# Designing a minibinder against Cmr5

The binder covers a mostly helical surface of Cmr5, a protein associated with type III-B CRISPR systems, here from Bacillota. Its own helices lie across patches of nonpolar side chains bordered by lysines, arginines and acidic residues. All structures here are computer models, and the effects on binding are predicted from them rather than measured.

Target sequence: MANLNIDSFVNLLGFNINKGCNNDEKRGFIDKALGVLVNDGVYAYYVFCKAKSKDNNKKSEETEKNDSSIEKIFIEYVVNEINNTKDLKEYFKNELKENNGKINYELFFRNLSKDLHKLLFFRDILERALIYARYHAKAAKKGGSNG

Starting binder, 70 residues: NLPPEIEKQLDKLSEKTDKAEDKEELLKIAESKEFSDVSRAVGREADELMEQIGPEEYKRELRRVFKKNL

Predicted complex (target, then binder):
């Protein structure tokens, strides 16, 4: 089983975020989320992304044509990628609490904010991933759009 | 570690967020000054820790996390 280095994980995370952003509104949200993260912190990022998630995309498990919500792209993908990465799952095991087999995202971000070493790691990873996602989103639009 | 007053404020905001019933309520919380102030305070504590550690020790910690398995 191969170990991922930090750069590979950040690149994978940025790729997944960009892949989920399948329209201009979602791609534009990358900059907004990055701004909130940098200016207001990780917990503000979490609540902002949750608040901006479209609620008319109700509990649809079969998302039509990969139409993932803001919360799924910017929160759930990120935390699930950590949970699916052996060394990171172990590192964040106390924050990765589950309710009925599902990760409790509220507890993750609350508990993360109380452990400053882990908060530093997560903030750094997330910020770098969002920057990477932005570059990928802009590169894909180079011929038609200059964001 | 997180100062107790900041931790108490964070717990209070987390409860509000968890109990919020719709997007409009969440947005009001996210846009409030109280919320921004607490989240920024937590961020400042992390910045202070980063200054104490320094970039070389921080990088060493990251490498240990990803290269723990031999």
């Amino acid at each position: 089983m191969a170990n991922l280095n930090i750069d590979s994980f950040v690149n994978l995370l940025g790729f997944n975020i960009n892949k989920g952003c399948n329209n201009d509104e979602k791609r534009g949200f990358i900059d907004k989320a990055l701004g909130v993260l940098v200016n207001d912190g990780v917990y503000a990022y979490y609540v902002f992304c949750k608040a901006k998630s479209k609620d008319n995309n109700k509990k649809s498990e079969e998302t039509e044509k990969n139409d993932s919500s803001i919360e799924k792209i910017f929160i759930e993908y990120v935390v699930n990628e950590i949970n699916n990465t052996k060394d990171l799952k172990e590192y964040f095991k106390n924050e990765l609490k589950e309710n009925n087999g599902k990760i409790n995202y509220e507890l993750f971000f609350r508990n993360l904010s109380k452990d400053l070493h882990k908060l530093l790691f997560f903030r750094d990873i997330l910020e770098r991933a969002l920057i990477y996602a932005r570059y990928h989103a802009k590169a894909a639009k180079k011929g038609g759009s200059n964001g | 570690n997180l100062p107790p007053e900041i931790e108490k404020q964070l717990d209070k905001l987390s409860e509000k967020t968890d109990k919020a019933e719709d997007k409009e309520e969440l947005l009001k919380i996210a846009e409030s000054k109280e919320f921004s102030d607490v989240s920024r305070a937590v961020g400042r504590e992390a910045d202070e820790l980063m200054e104490q550690i320094g970039p070389e020790e921080y990088k060493r910690e990251l490498r240990r996390v990803f290269k723990k398995n031999l």

Each design is made from, and compared with, the best design so far, initially the starting binder.

## The first helix and the C-terminal region

The first design changes binder Leu10 to Glu. The leucine rests against the target's Tyr43, Ser113 and Lys114. The predicted effect is strongly negative. Glutamate makes a hydrogen bond to target Ser113 but gives up the packing, and a partly buried charge probably costs more than that bond returns.

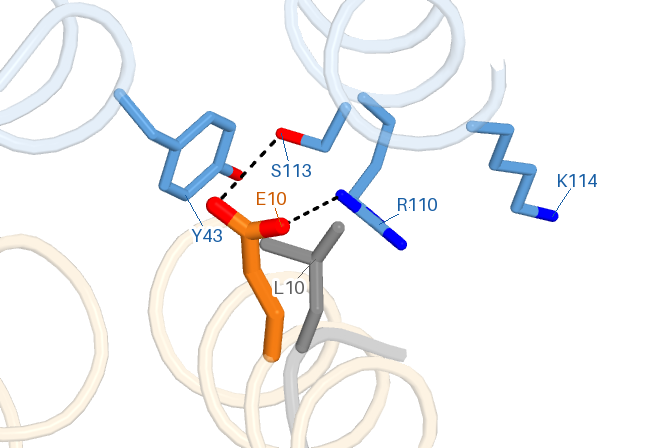
Binder Leu10 to Glu near target Tyr43, Arg110, Ser113 and Lys114, with the old side chain gray, the new one orange and target residues blue. In every panel, a dashed line is a polar contact in that particular model; the text follows the consensus of the predictions, so the two can differ.

Next, the binder takes Ile53 to Tyr, Phe66 to Met and Asn69 to Thr. Ile53 grazes target His117, Phe66 covers target Leu4, Asn5, Ile6 and Leu88, and Asn69 hydrogen-bonds to target Asp87. This design ranks far lower. On the target, Tyr53 now meets His117, Met66 touches Leu4 and Asp87, and Thr69 lies against Glu90. Lost nonpolar packing or the missing hydrogen bond could matter, but the mutations cannot be judged separately.

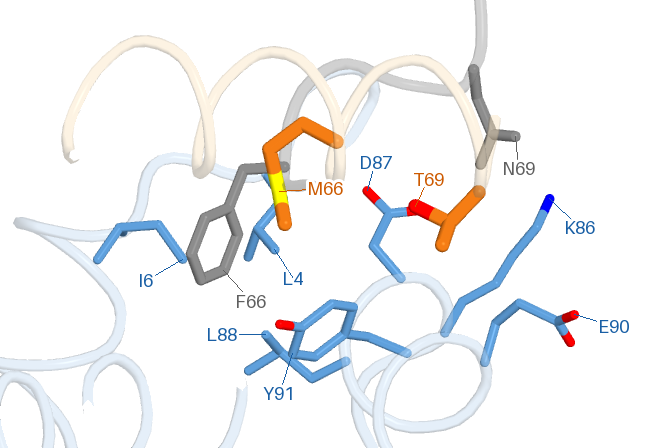
Binder Phe66 to Met and Asn69 to Thr near target Leu4, Ile6, Asp87, Leu88 and Glu90.

Binder Tyr58, in the fourth helix, packs against target Leu120, Phe121 and Asp124, and hydrogen-bonds to Asp124 and the Leu120 backbone. Changing Tyr58 to Met is predicted to impair binding. Methionine keeps the contact with Leu120 and Phe121 but loses the hydrogen bonds, which suggests the site values tyrosine's hydroxyl as well as its bulk.

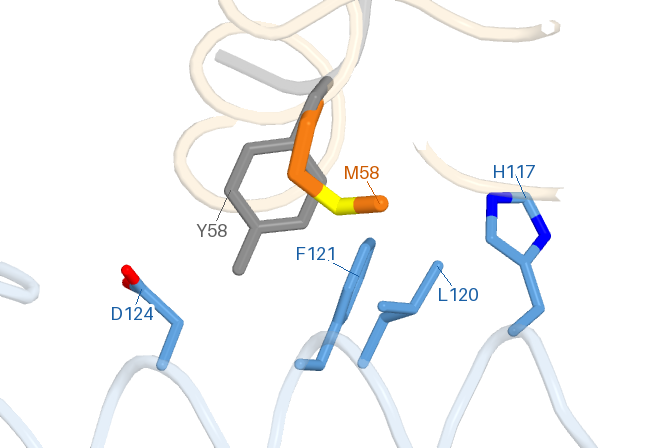
Binder Tyr58 to Met beside target His117, Leu120, Phe121 and Asp124.

Another design combines binder Glu7 to Tyr, Asp18 to Asn and Asn69 to Tyr. Glu7 forms a salt bridge with target Lys114, Asp18 sits near the like-charged target Glu106, and Asn69 bonds to target Asp87. The result is a much poorer predicted binder. Asn18 gains a hydrogen bond to Glu106, and Tyr69 lies against target Asn5 and Thr85 while bonding to Asp87 through the backbone. Tyr7 still touches Lys114 but cannot pair with its charge, one possible cause among the combined changes.

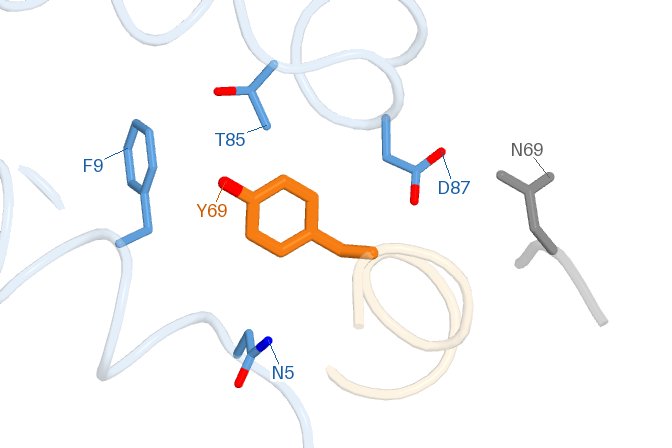
Binder Asn69 to Tyr near target Asn5, Phe9, Thr85 and Asp87, with the old binder overlaid on the new pose.

Binder Glu7 to His, on its own, replaces the same partner of target Lys114. It is expected to reduce affinity sharply. Histidine stays against the lysine, but the salt bridge is gone. Since histidine is mostly uncharged, the likely lesson is that touching this lysine is no substitute for pairing with it.

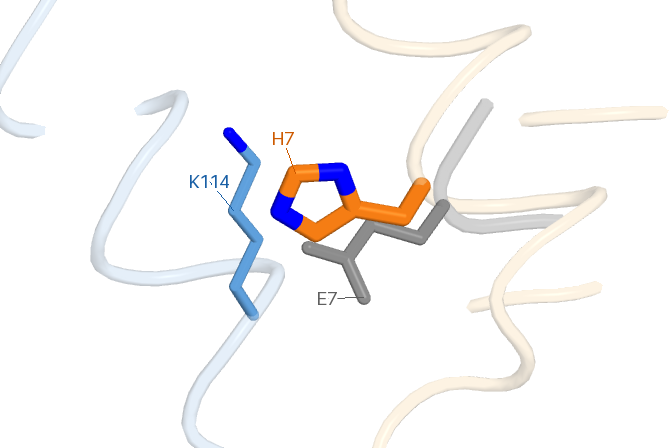
Binder Glu7 to His beside target Lys114.

## The third helix and the Lys114 edge

In the binder's third helix, Gly43 offers only a backbone hydrogen bond to target Arg123. With Gly43 to His, the predicted effect is positive, and this becomes the best design so far. The histidine fits against target Val38, Asp40, Gly41 and Arg123, adding hydrogen bonds to Arg123 and the Val38 backbone. It seems to fill vacant space while satisfying the polar groups around it, even though binder Ser39 loses its bonds to the target backbone.

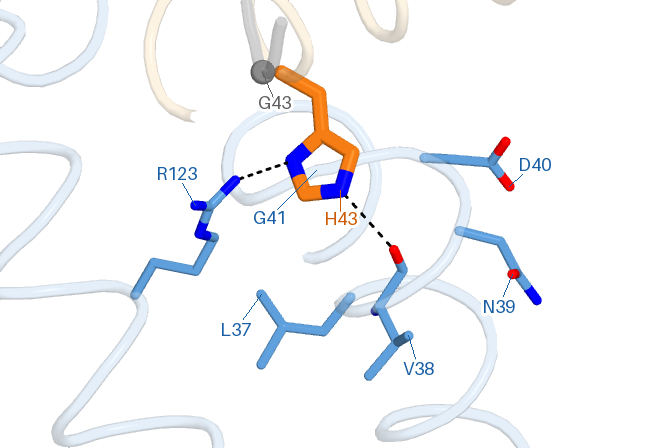
Binder Gly43 to His among target Val38, Asp40, Gly41 and Arg123.

With His43 in place, the next mutation is binder Leu49 to Glu, at a leucine lying on target Leu116 and His117. The design ranks much lower. Glutamate hydrogen-bonds to His117 but no longer packs against either residue, and binder His43 loses some contacts too. A carboxylate is probably a poor cover for this largely nonpolar patch.

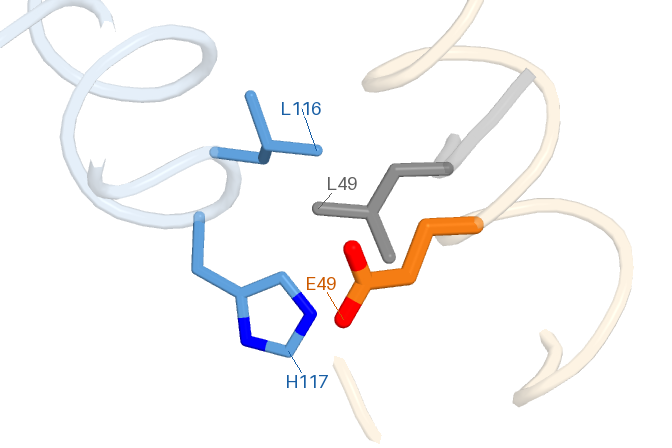
Binder Leu49 to Glu beside target Leu116 and His117.

Binder Leu49 to Tyr instead puts a ring where the leucine meets target Leu116 and His117. Predicted binding is essentially unchanged, so leucine stays. Tyrosine keeps those contacts and also reaches target Leu120. The position appears to need nonpolar surface while being fairly relaxed about its shape.

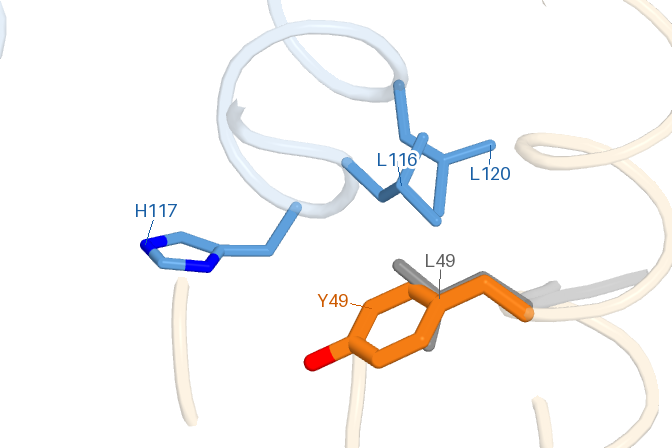
Binder Leu49 to Tyr against target Leu116, His117 and Leu120.

Back on the first helix, binder Glu7 to Asp shortens the side chain paired with target Lys114. The design ranks about the same, and glutamate is retained. Aspartate preserves the salt bridge. Set beside the histidine result, this suggests that negative charge matters more here than length.

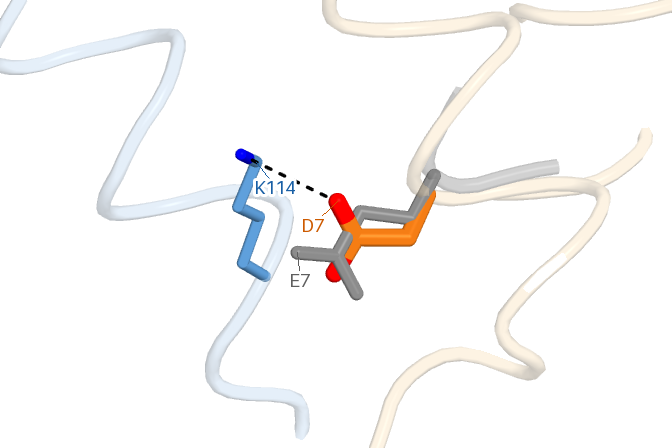
Binder Glu7 to Asp beside target Lys114.

The following design carries binder Glu7 to Pro, His43 to Arg and Glu45 to Lys. Glu7 pairs with target Lys114, His43 bonds to target Val38 and Arg123, and Glu45 leans on target Leu116. Together they are predicted to impair binding severely. Pro7 loses the salt bridge, Arg43 trades Arg123 and Val38 for the backbone of target Asn39, and Lys45 still touches Leu116. Proline may also strain the helix, and the added positive charge may suit this basic region poorly, but no single cause is isolated.

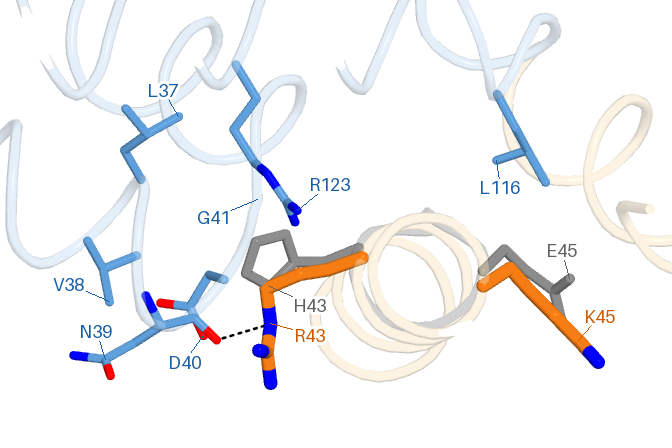
Binder His43 to Arg and Glu45 to Lys near target Val38, Asn39, Asp40, Leu116 and Arg123.

## Around the target's Val47 and Leu120

Now the binder receives Thr17 to Val, Ala30 to Val and Asp47 to Asn. Thr17 touches target Val47 and Glu106, Ala30 only just reaches that same valine, and Asp47 forms a salt bridge with target Arg123. This is a better predicted binder, and all three mutations carry forward alongside His43. Val17 adds contact with target Lys50, Val30 settles on target Val47 and Phe48, and Asn47 holds Arg123 through a hydrogen bond. Snugger nonpolar packing is a plausible explanation, though the credit belongs to the set.

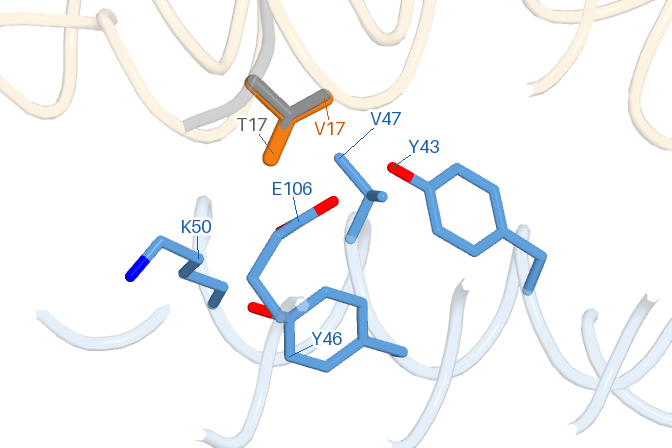
Binder Thr17 to Val near target Tyr43, Tyr46, Val47, Lys50 and Glu106.

The next design has binder Lys23 to Phe, Ser39 to Tyr and Met50 to Ile. Lys23 pairs with target Glu71 and bonds to the backbone of target Lys50, Ser39 sits against target Ala44, and Met50 covers target Leu120. The predicted effect is large and negative. Phe23 touches target Ala51 and Asp55 but loses the lysine's polar interactions, Tyr39 makes only glancing contact, and Ile50 stays on Leu120. The salt bridge from binder Glu7 also disappears, so the cost may be spread across the interface.

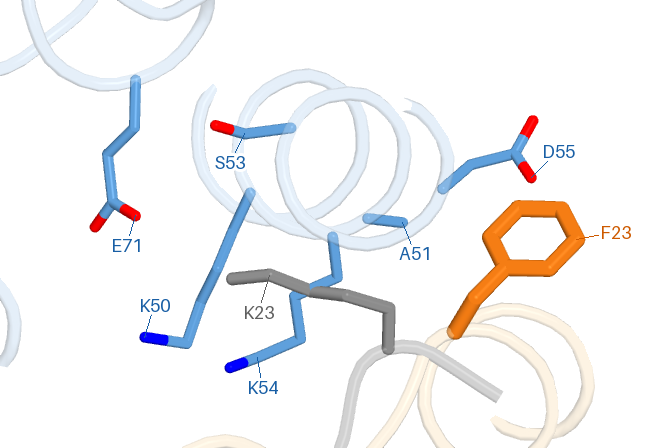
Binder Lys23 to Phe near target Lys50, Ala51, Asp55 and Glu71.

Binder Ala46 to Arg, Ile53 to Trp and Asn69 to Tyr all introduce larger side chains. Ala46 rests on target Leu120, while Ile53 and Asn69 now just brush target His117 and Asp87, respectively. This combination is expected to reduce affinity greatly. Trp53 gains packing on His117 and Tyr69 remains marginal. Arg46 keeps Leu120 but comes close to target Arg123, so repulsion may contribute, although it is not tested alone.

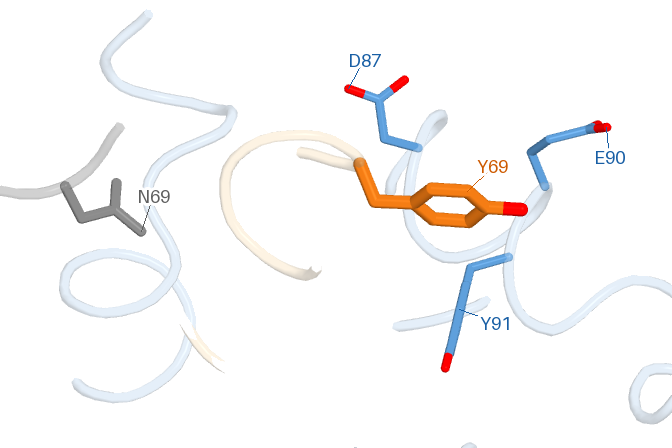
Binder Asn69 to Tyr near target Asp87, Glu90 and Tyr91, with the old binder overlaid on the new pose.

Binder Val17 to Phe enlarges the residue that sits against target Val47, Lys50 and Glu106. The design ranks far lower. The ring reaches target Tyr46 and leaves Glu106, while binder Leu10, Leu13 and Leu26 each lose some packing. Phenylalanine is probably too bulky for a site that accommodates threonine or valine, and shifts its neighbors out of place.

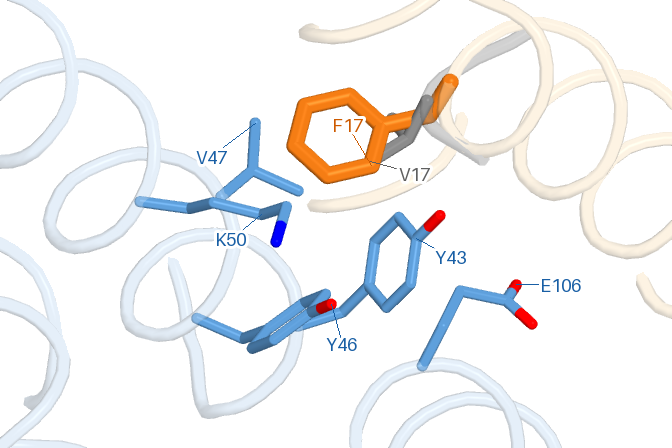
Binder Val17 to Phe among target Tyr43, Tyr46, Val47, Lys50 and Glu106.

## The C-terminal region and the second helix

Binder Leu70 to Val alters the terminal residue, which has no consistent contact with the target. The predicted effect is neutral, and leucine is kept. Valine makes no lasting contact either, as might be expected at a loose chain end.

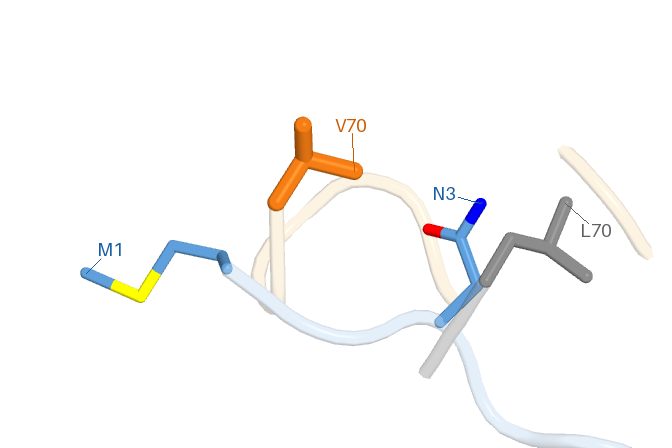
Binder Leu70 to Val with target Met1 and Asn3, the old binder overlaid on the new pose.

In the best design so far, binder Phe66 lies on target Ile6 and Leu88. Changing Phe66 to Leu leaves predicted affinity about where it was, so it is not adopted. Leucine packs against target Phe121 instead, apparently exchanging one nonpolar contact for another. An aromatic ring seems dispensable, though this does not tell us what the earlier methionine would do alone.

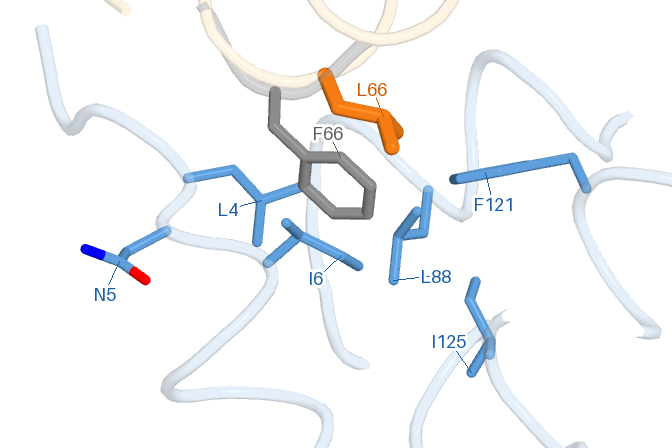
Binder Phe66 to Leu near target Ile6, Leu88 and Phe121.

On the second helix, binder Leu27 to Glu replaces a residue touching target Ala51 and Lys52. The design ranks on a par with its parent, and leucine remains. Glutamate hardly reaches either residue, suggesting that this packing contributes little and that the charge can stay in water.

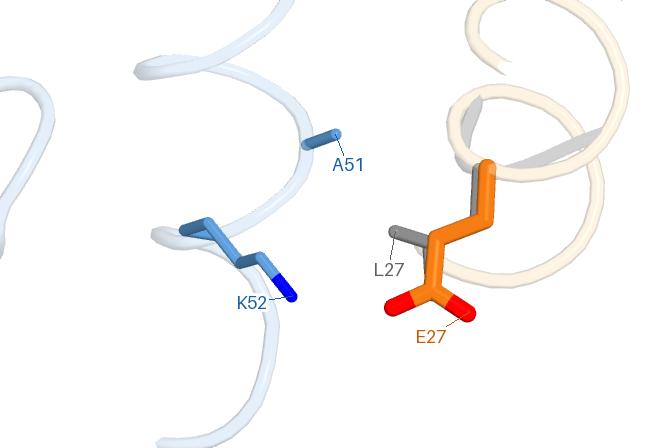
Binder Leu27 to Glu beside target Ala51 and Lys52.

## What this surface wants

The best design overall carries Thr17 to Val, Ala30 to Val, Gly43 to His and Asp47 to Asn. It is a far better predicted binder than the starting sequence, with a confidently modelled interface.

Final sequence: NLPPEIEKQLDKLSEKVDKAEDKEELLKIVESKEFSDVSRAVHREANELMEQIGPEEYKRELRRVFKKNL

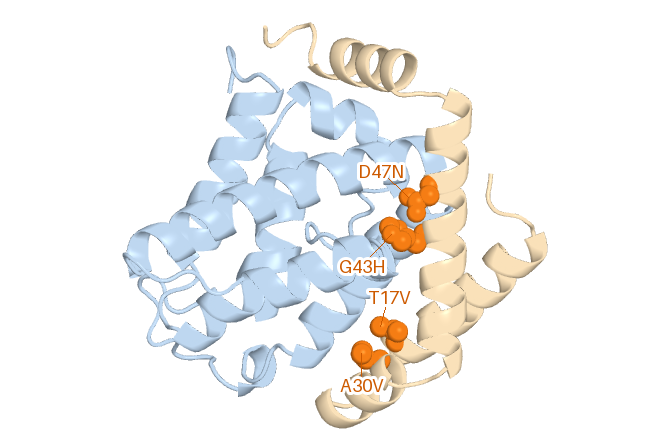
The final complex, with the target pale blue, the binder pale orange and side chains that differ from the start as orange spheres.

The predictions favor nonpolar cover at binder position 10, where leucine meets target Tyr43, and at position 49, where leucine or tyrosine lies on target Leu116 and His117. Around target Val47 they favor compact side chains, with valines at binder positions 17 and 30, although those are supported only as a set with binder Asn47.

The favored polar groups have specific partners. Binder position 7 prefers Glu or Asp opposite target Lys114. Position 43 benefits from histidine between the target's Val38 backbone and Arg123, and position 58 prefers tyrosine to methionine, probably because it both packs on target Leu120 and Phe121 and bonds to Asp124. Binder positions 27, 66 and 70 tolerate the single substitutions tried.

The predictions argue against glutamate at binder positions 10 and 49, a bulky ring at 17, and loss of the negative charge at 7. On this surface, a new hydrogen bond is not expected to make up for the nonpolar packing given up to place it.